The binder covers a largely hydrophobic surface of the target, an Fe2OG dioxygenase domain-containing protein. Strands supply most of this surface, with help from nearby loops, and a few positive charges sit among its aliphatic and aromatic side chains.

Target sequence: MSFVKKLFRWSRGRQKSGYDKMLLCGAFWPIKFDVYLLKFPKGSEIPPHTDHVKDGQHYRLNIMLKKADIGGEFICSSLIFETERIKLFRPDISKHQVSKVEKGNRYILSIGWIKNKI

The starting design is a 71-residue minibinder that meets this surface with two helices: PSKEERRKKALSMLSEGIPRMERILEALKELAEKLEGVDEELLEIAERAYNDVLAIKNGMKARKAELEAQQ

Folding the sequences together gives this model.
């Protein structure tokens, strides 16, 4: 499916996690980047993991748009920058998780890019 | 790295990032237009995202101007 045909469509996130993602925009050149809207309904969770990449360094900026009423906490072993609502990290090397959403919906704007090593 | 090397790298990152924020704002505006009269909850989320990205872009522009003034 072409990149344009995927825009503004919900698809499943990680297997068995229960969250959904919607591609908003992205590019392959001059840098690879993606922008997703993420929805974490009740019952969704992401276990501790890393997202290994073949080449380069994966950076991800997460912006909290709506907190779940209960649960849905983002936990990361190493953050580059954080505020109450903004988390910048390396998913390729930092172990991260989202605790189970027990009540409400959690929404995140997720901006990722790959920085090539020169 | 030296202070000048860090400053130059920061300017490069800001210069690349600002157009990316603008692309995100355009995508969020398009999404909000599609959601008008369709999904009120998701429309509010898209509007929140737009405002947050706009604030980030404006902060990046202000920081870029600050660093350029040190040249």
């Amino acid at each position: 499916m072409s990149f344009v045909k995927k825009l503004f469509r919900w698809s499943r996130g990680r297997q068995k996690s229960g969250y959904d993602k919607m591609l908003l925009c992205g590019a392959f050149w001059p840098i690879k980047f993606d922008v997703y809207l993420l929805k974490f309904p009740k019952g969704s969770e992401i276990p501790p993991h890393t997202d290994h990449v073949k080449d380069g360094q994966h950076y991800r900026l997460n912006i909290m748009l709506k907190k779940a009423d209960i649960g849905g906490e983002f936990i990361c072993s190493s953050l580059i920058f954080e505020t109450e609502r903004i988390k910048l990290f390396r998913p390729d090397i930092s172990k991260h998780q989202v605790s189970k959403v027990e009540k409400g919906n959690r929404y995140i704007l997720s901006i990722g890019w790959i920085k090539n090593k020169i | 790295p030296s202070k000048e090397e860090r400053r130059k790298k920061a300017l490069s990152m800001l210069s690349e990032g600002i157009p990316r924020m603008e692309r995100i704002l355009e995508a969020l505006k398009e999404l909000a237009e599609k959601l008008e009269g369709v999904d009120e909850e998701l429309l509010e989320i898209a509007e929140r995202a737009y405002n947050d990205v706009l604030a980030i872009k404006n902060g990046m522009k202000a920081r870029k101007a600050e660093l350029e003034a040190q040249q």

All structures and changes in binding here come from computation, not measurement. Each candidate makes replacements in the working design, the best binder so far, and is judged against it.

The first candidate combines A to F at position 27, E to S at 41 and D to E at 52, and the predicted effect on binding is a large reduction. No reliable pose emerges. Originally, A27 fits against target L24 and C25, while E41 and D52 form salt bridges with target K66 and R85. Crowding or disrupted charge pairing could be responsible.

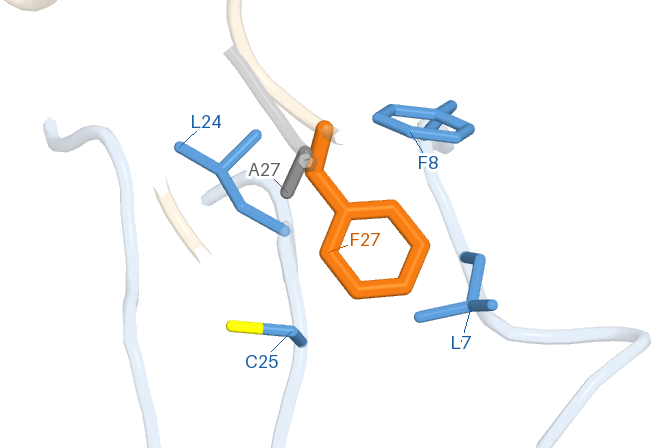
A to F at position 27, with the old side chain gray, the new one orange and target L7, F8, L24 and C25 blue. Each close-up shows one of several predicted models, with close polar atoms joined by dashes; a bond that most other predictions lack is treated as absent in the text.

The variant with I to T at position 24 looks like a better binder in the model. This first-helix residue keeps its contact with target V35 but leaves target I111. Binder M21, L28 and I56 gain contacts with target I111, L109 and I86, respectively, so the smaller side chain may let the helices settle. T24 is carried forward.

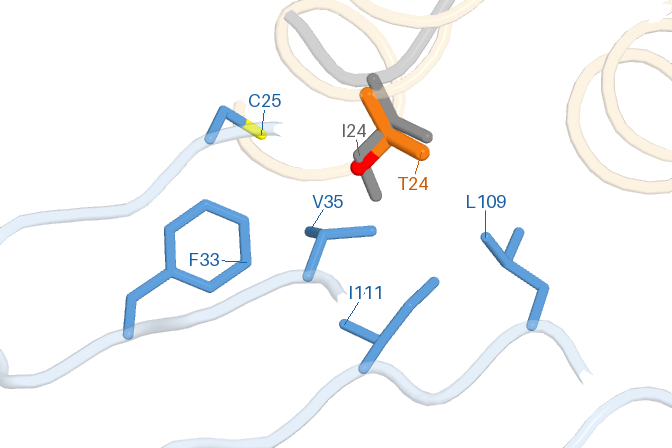
I to T at position 24, near target V35 and I111.

T to K at position 24 appears to impair predicted binding severely, leaving the binder's placement uncertain. Threonine rests on target V35, where a long, charged lysine probably finds neither room nor a partner.

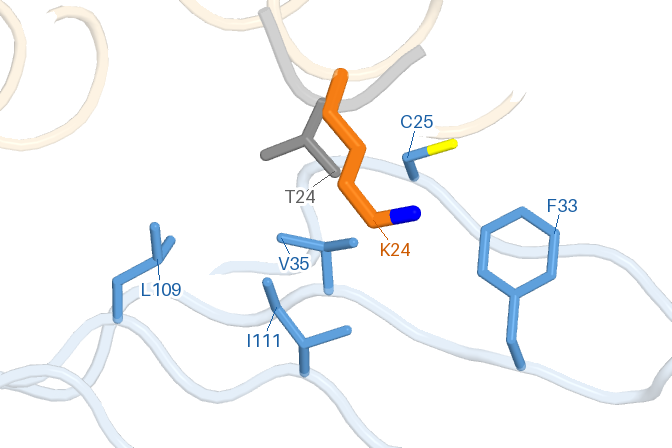
T to K at position 24, near target V35 and I111.

Changing V to W at position 53 hurts modelled binding badly. On the second helix, valine only grazes target I63 and L109, whereas tryptophan presses against both, plus target L61 and I111. However, binder M21, R23 and L28 lose contacts, suggesting that the ring props the first helix away.

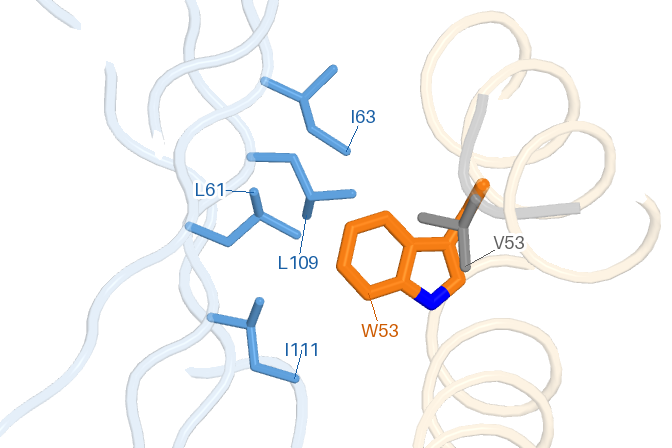
V to W at position 53, among target L61, I63, L109 and I111.

With I to Q at position 56, the candidate is predicted to bind less strongly than the working design. Glutamine keeps target I86 but loses target I63, and binder R20 leaves target I31. A polar amide seems a poorer match for these isoleucines.

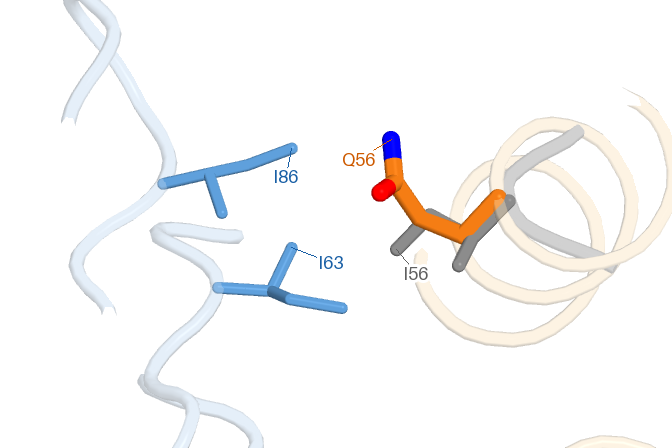
I to Q at position 56, beside target I63 and I86.

Next come R to Y at position 48, D to S at 52 and I to Y at 56: a large predicted regression, with no dependable pose. The replacements remove side chains that hydrogen-bond to the target's L65 backbone, pair with its R85 and cover its I63 and I86. Their separate costs are unknown.

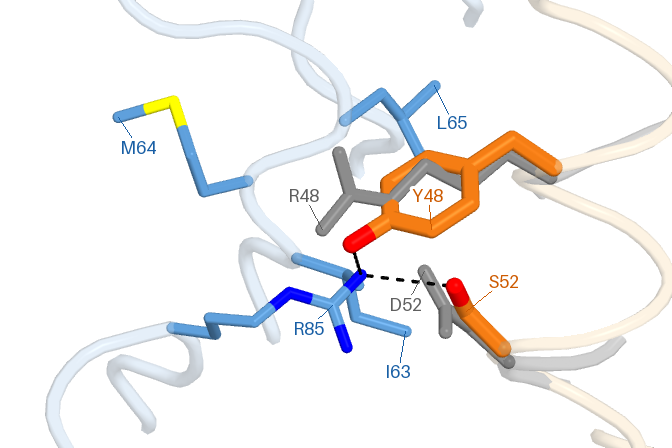
R to Y at position 48 and D to S at 52, near target I63, L65 and R85.

For T to I at position 24, A to F at 49 and I to W at 56, the computed effect on binding is a steep reduction. The binder cannot be placed with confidence. A49 and I56 already touch target L65 and I63, respectively, so large rings may overfill those sites, though reversing the threonine replacement could also contribute.

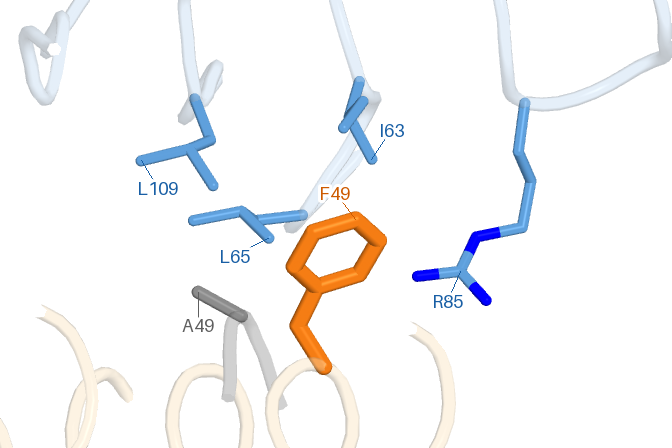
A to F at position 49, near target I63, L65 and L109.

The variant with I to G at position 45 looks like a better binder in the prediction. Isoleucine lies against target L65, K66 and Y107, while glycine merely brushes L65. Binder M13, T24 and L31 gain target K115, I111 and L37, respectively, although contacts with target I31, L24 and M22 disappear. The binder seems to shift, but this exchange does not clearly explain the gain. G45 joins the working design.

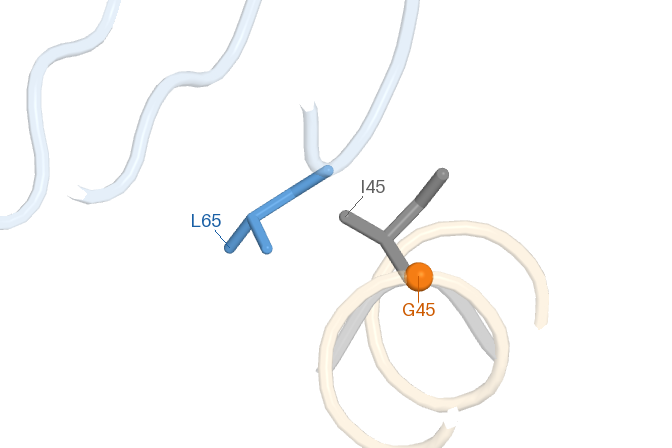
I to G at position 45, beside target L65, with the old binder laid onto the new pose.

V to D at position 53 appears to impair computed binding greatly. Aspartate only skims target I111, and binder D52 loses target I63. Placing a charge in valine's hydrophobic surroundings probably costs hydration without compensation.

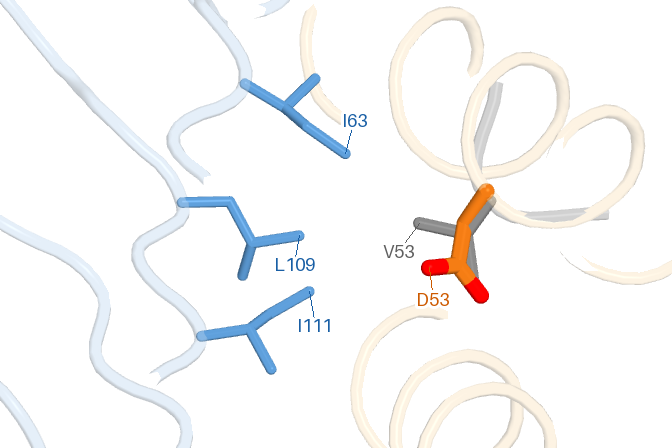
V to D at position 53, near target I63, L109 and I111.

Changing E to D at position 30 is neutral for predicted binding. Both first-helix side chains lie against target F8, so the extra length seems dispensable. E30 stays.

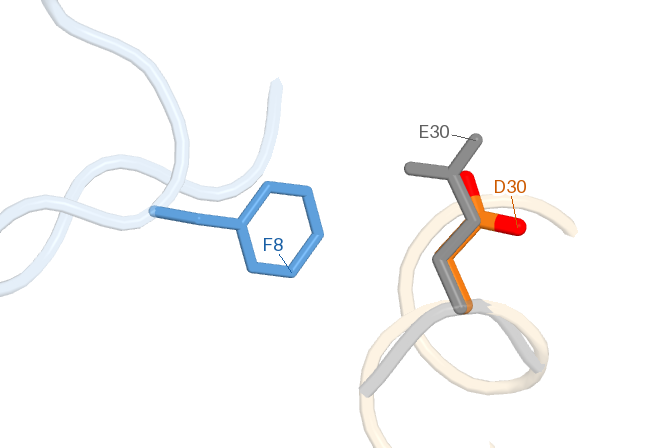
E to D at position 30, beside target F8.

With L to M at position 42, the candidate is expected to bind much less strongly. This second-helix residue keeps target Y107 but trades target L65 for L37. Binder R20 gains a backbone hydrogen bond but leaves target W113, and binder M21 and R23 lose contacts too. Leucine's branched shape may help seat the whole binder.

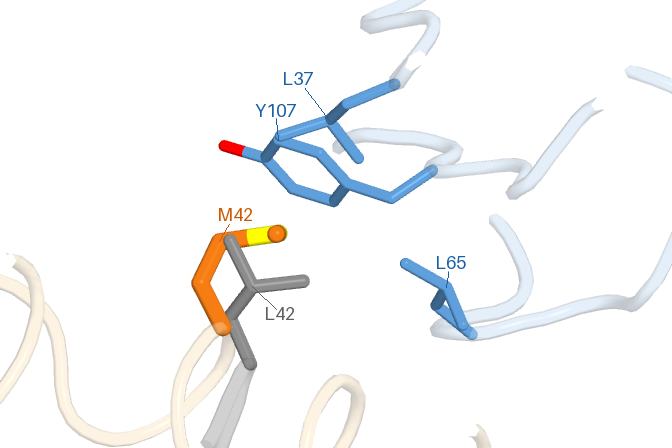
L to M at position 42, near target L37, L65 and Y107.

Next is R to Y at position 20: a large regression in the model. Arginine lies on target F33 and W113. Tyrosine keeps F33, leaves W113, touches target A27 and I31, and hydrogen-bonds to the target backbone at W29 and I31. Binder M21 meanwhile loses target L61 and I111, and binder R23 loses F33, which may outweigh the new bonds.

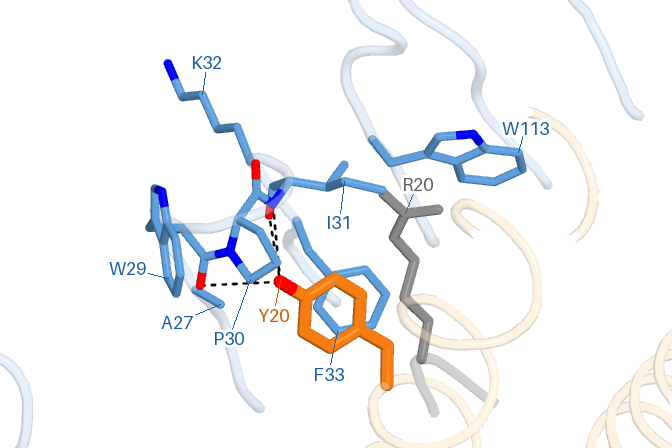
R to Y at position 20, near target W29, I31, F33 and W113.

The predicted effect of R to S at position 48 is a sharp reduction in binding. Serine removes a positive charge near target R85, but also loses the hydrogen bond to the target's L65 backbone, while binder M21 leaves target L61. Arginine's reach is apparently worth the repulsion.

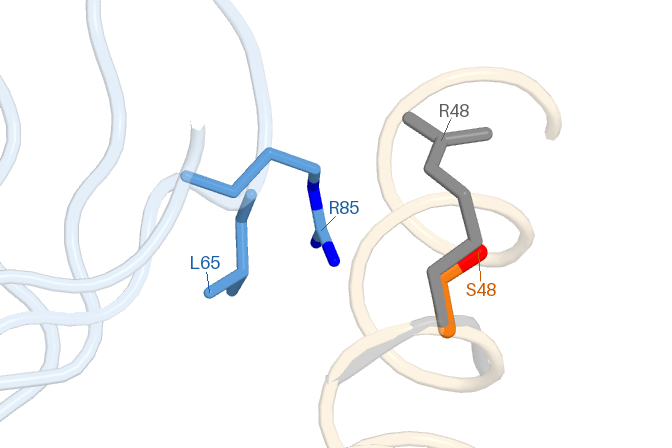
R to S at position 48, beside target L65 and R85.

The variant with K to E at position 9, A to S at 27 and E to A at 30 looks like a far worse binder in the model. E9 gains a salt bridge to target K115, S27 hydrogen-bonds to the target's L24 backbone but leaves its C25, and A30 still touches target F8. Binder R20 and M21 lose packing against target W113, L61 and I111. The added polar contacts seem not to compensate, though no single replacement can be blamed.

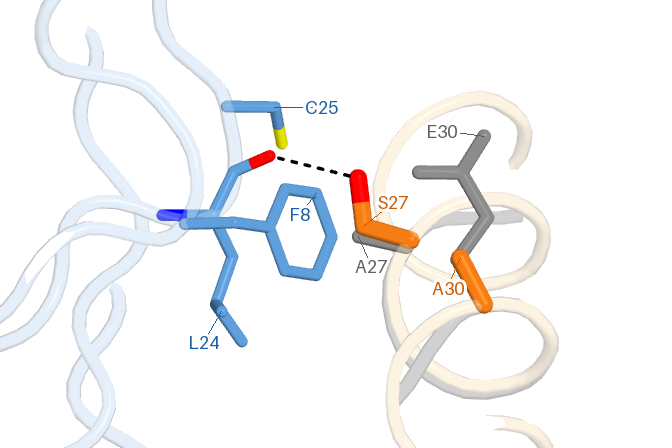
A to S at position 27 and E to A at 30, near target F8, L24 and C25.

D to R at position 52 appears to impair modelled binding severely, and no trustworthy pose results. Aspartate touches target I63 and I86 and pairs with target R85, so reversing its charge probably turns attraction into repulsion.

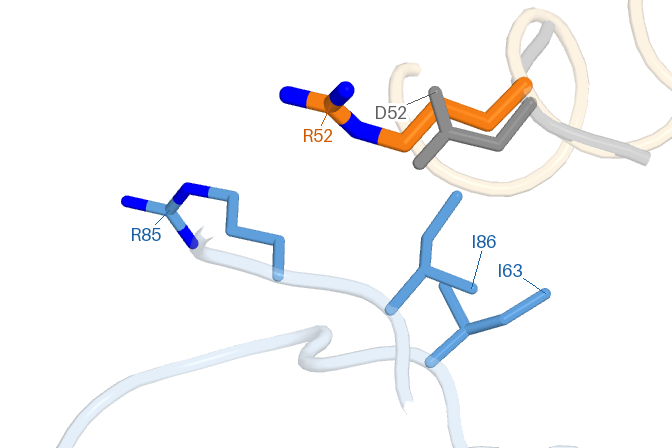
D to R at position 52, near target I63, R85 and I86.

Changing E to R at position 30 is neutral for computed binding. Arginine also rests on target F8, a contact apparently indifferent to charge. The working design keeps E30.

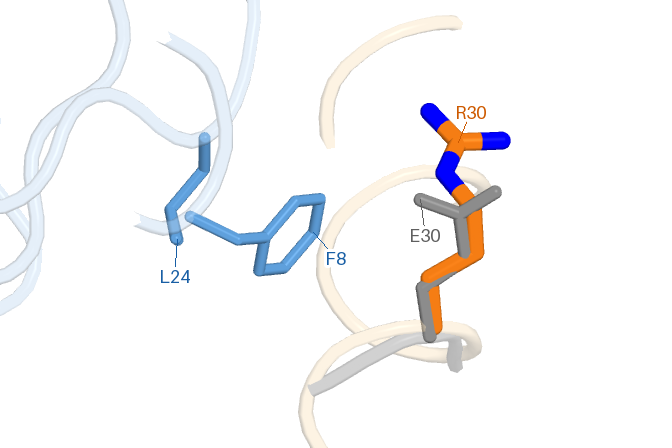
E to R at position 30, near target F8 and L24.

With R to I at position 20, G to I at 45 and A to G at 49, the candidate is predicted to bind more strongly. I20 covers target F33 and W113 without arginine's charge, I45 regains target L65, K66 and Y107, and G49 eases off L65. Binder L28, L31 and L42 pick up target L24, M22 and W10, respectively, while some contacts lapse, including binder R23's hydrogen bond to target G26. Since positions 45 and 49 both face target L65, glycine at either may relieve crowding, but no replacement is isolated here. All three are kept.

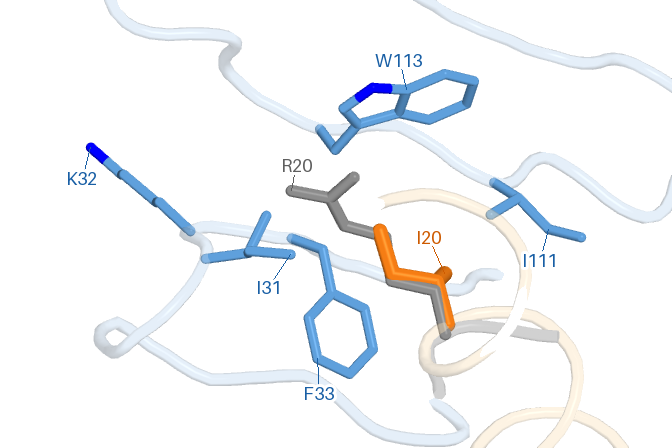
R to I at position 20, near target F33 and W113.

Next come E to D at position 16, I to L at 20 and L to P at 28: a predicted regression. The shorter D16 loses target I31 and a salt bridge to target K115. L20 adds target I111, and binder E30 pairs with target K6, but P28 gives up most of leucine's packing on target L24 and L109. Proline may also distort the helix, though these effects cannot be separated.

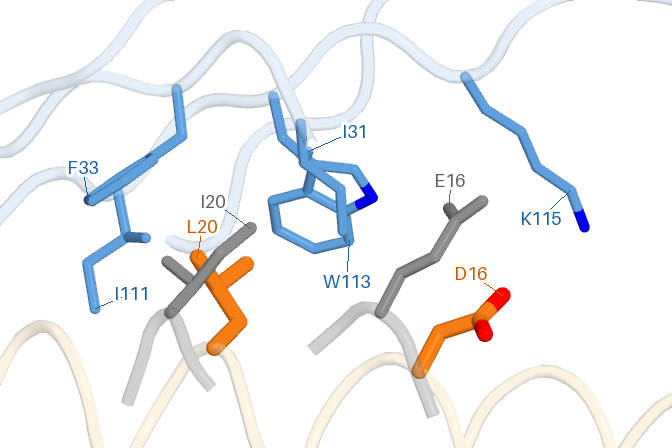
I to L at position 20 and E to D at 16, near target I31, F33, W113 and K115.

The best design overall carries R to I at position 20, I to T at 24 and A to G at 49, with position 45 back to isoleucine. Its interface is confidently modelled, and it is predicted to bind far better than the starting design.

Final sequence: PSKEERRKKALSMLSEGIPIMERTLEALKELAEKLEGVDEELLEIAERGYNDVLAIKNGMKARKAELEAQQ

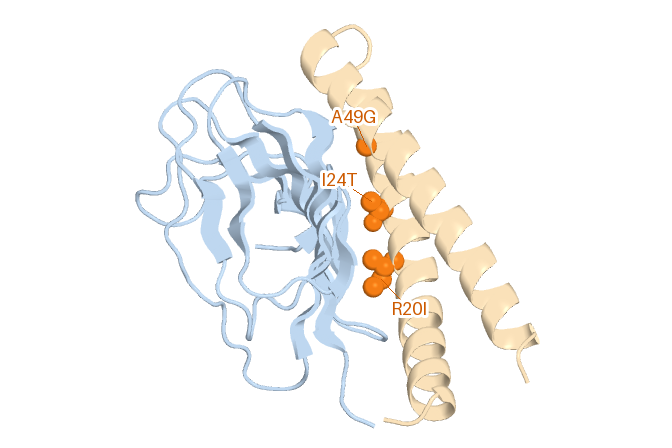
The final complex, with the target pale blue, the binder pale orange and side chains that differ from the start as orange spheres.

The predictions favor a close hydrophobic fit along both binder helices. On the first, I20 covers target F33 and W113, M21 reaches target L61 and I111, and L28 and L31 extend the packing around compact T24 and A27. On the second, they favor L42 and I56, modest valine at 53, and glycine at either 45 or 49. The useful polar groups appear to be an acid at 52 for target R85 and arginine at 48 for the target's L65 backbone. Binder E16 and E41 pair with target K115 and K66, though neither is tested alone, and position 30 tolerates either charge. The predictions argue against lysine at 24, bulk or negative charge at 53, positive charge at 52, and replacements that gain local contacts at the expense of packing elsewhere.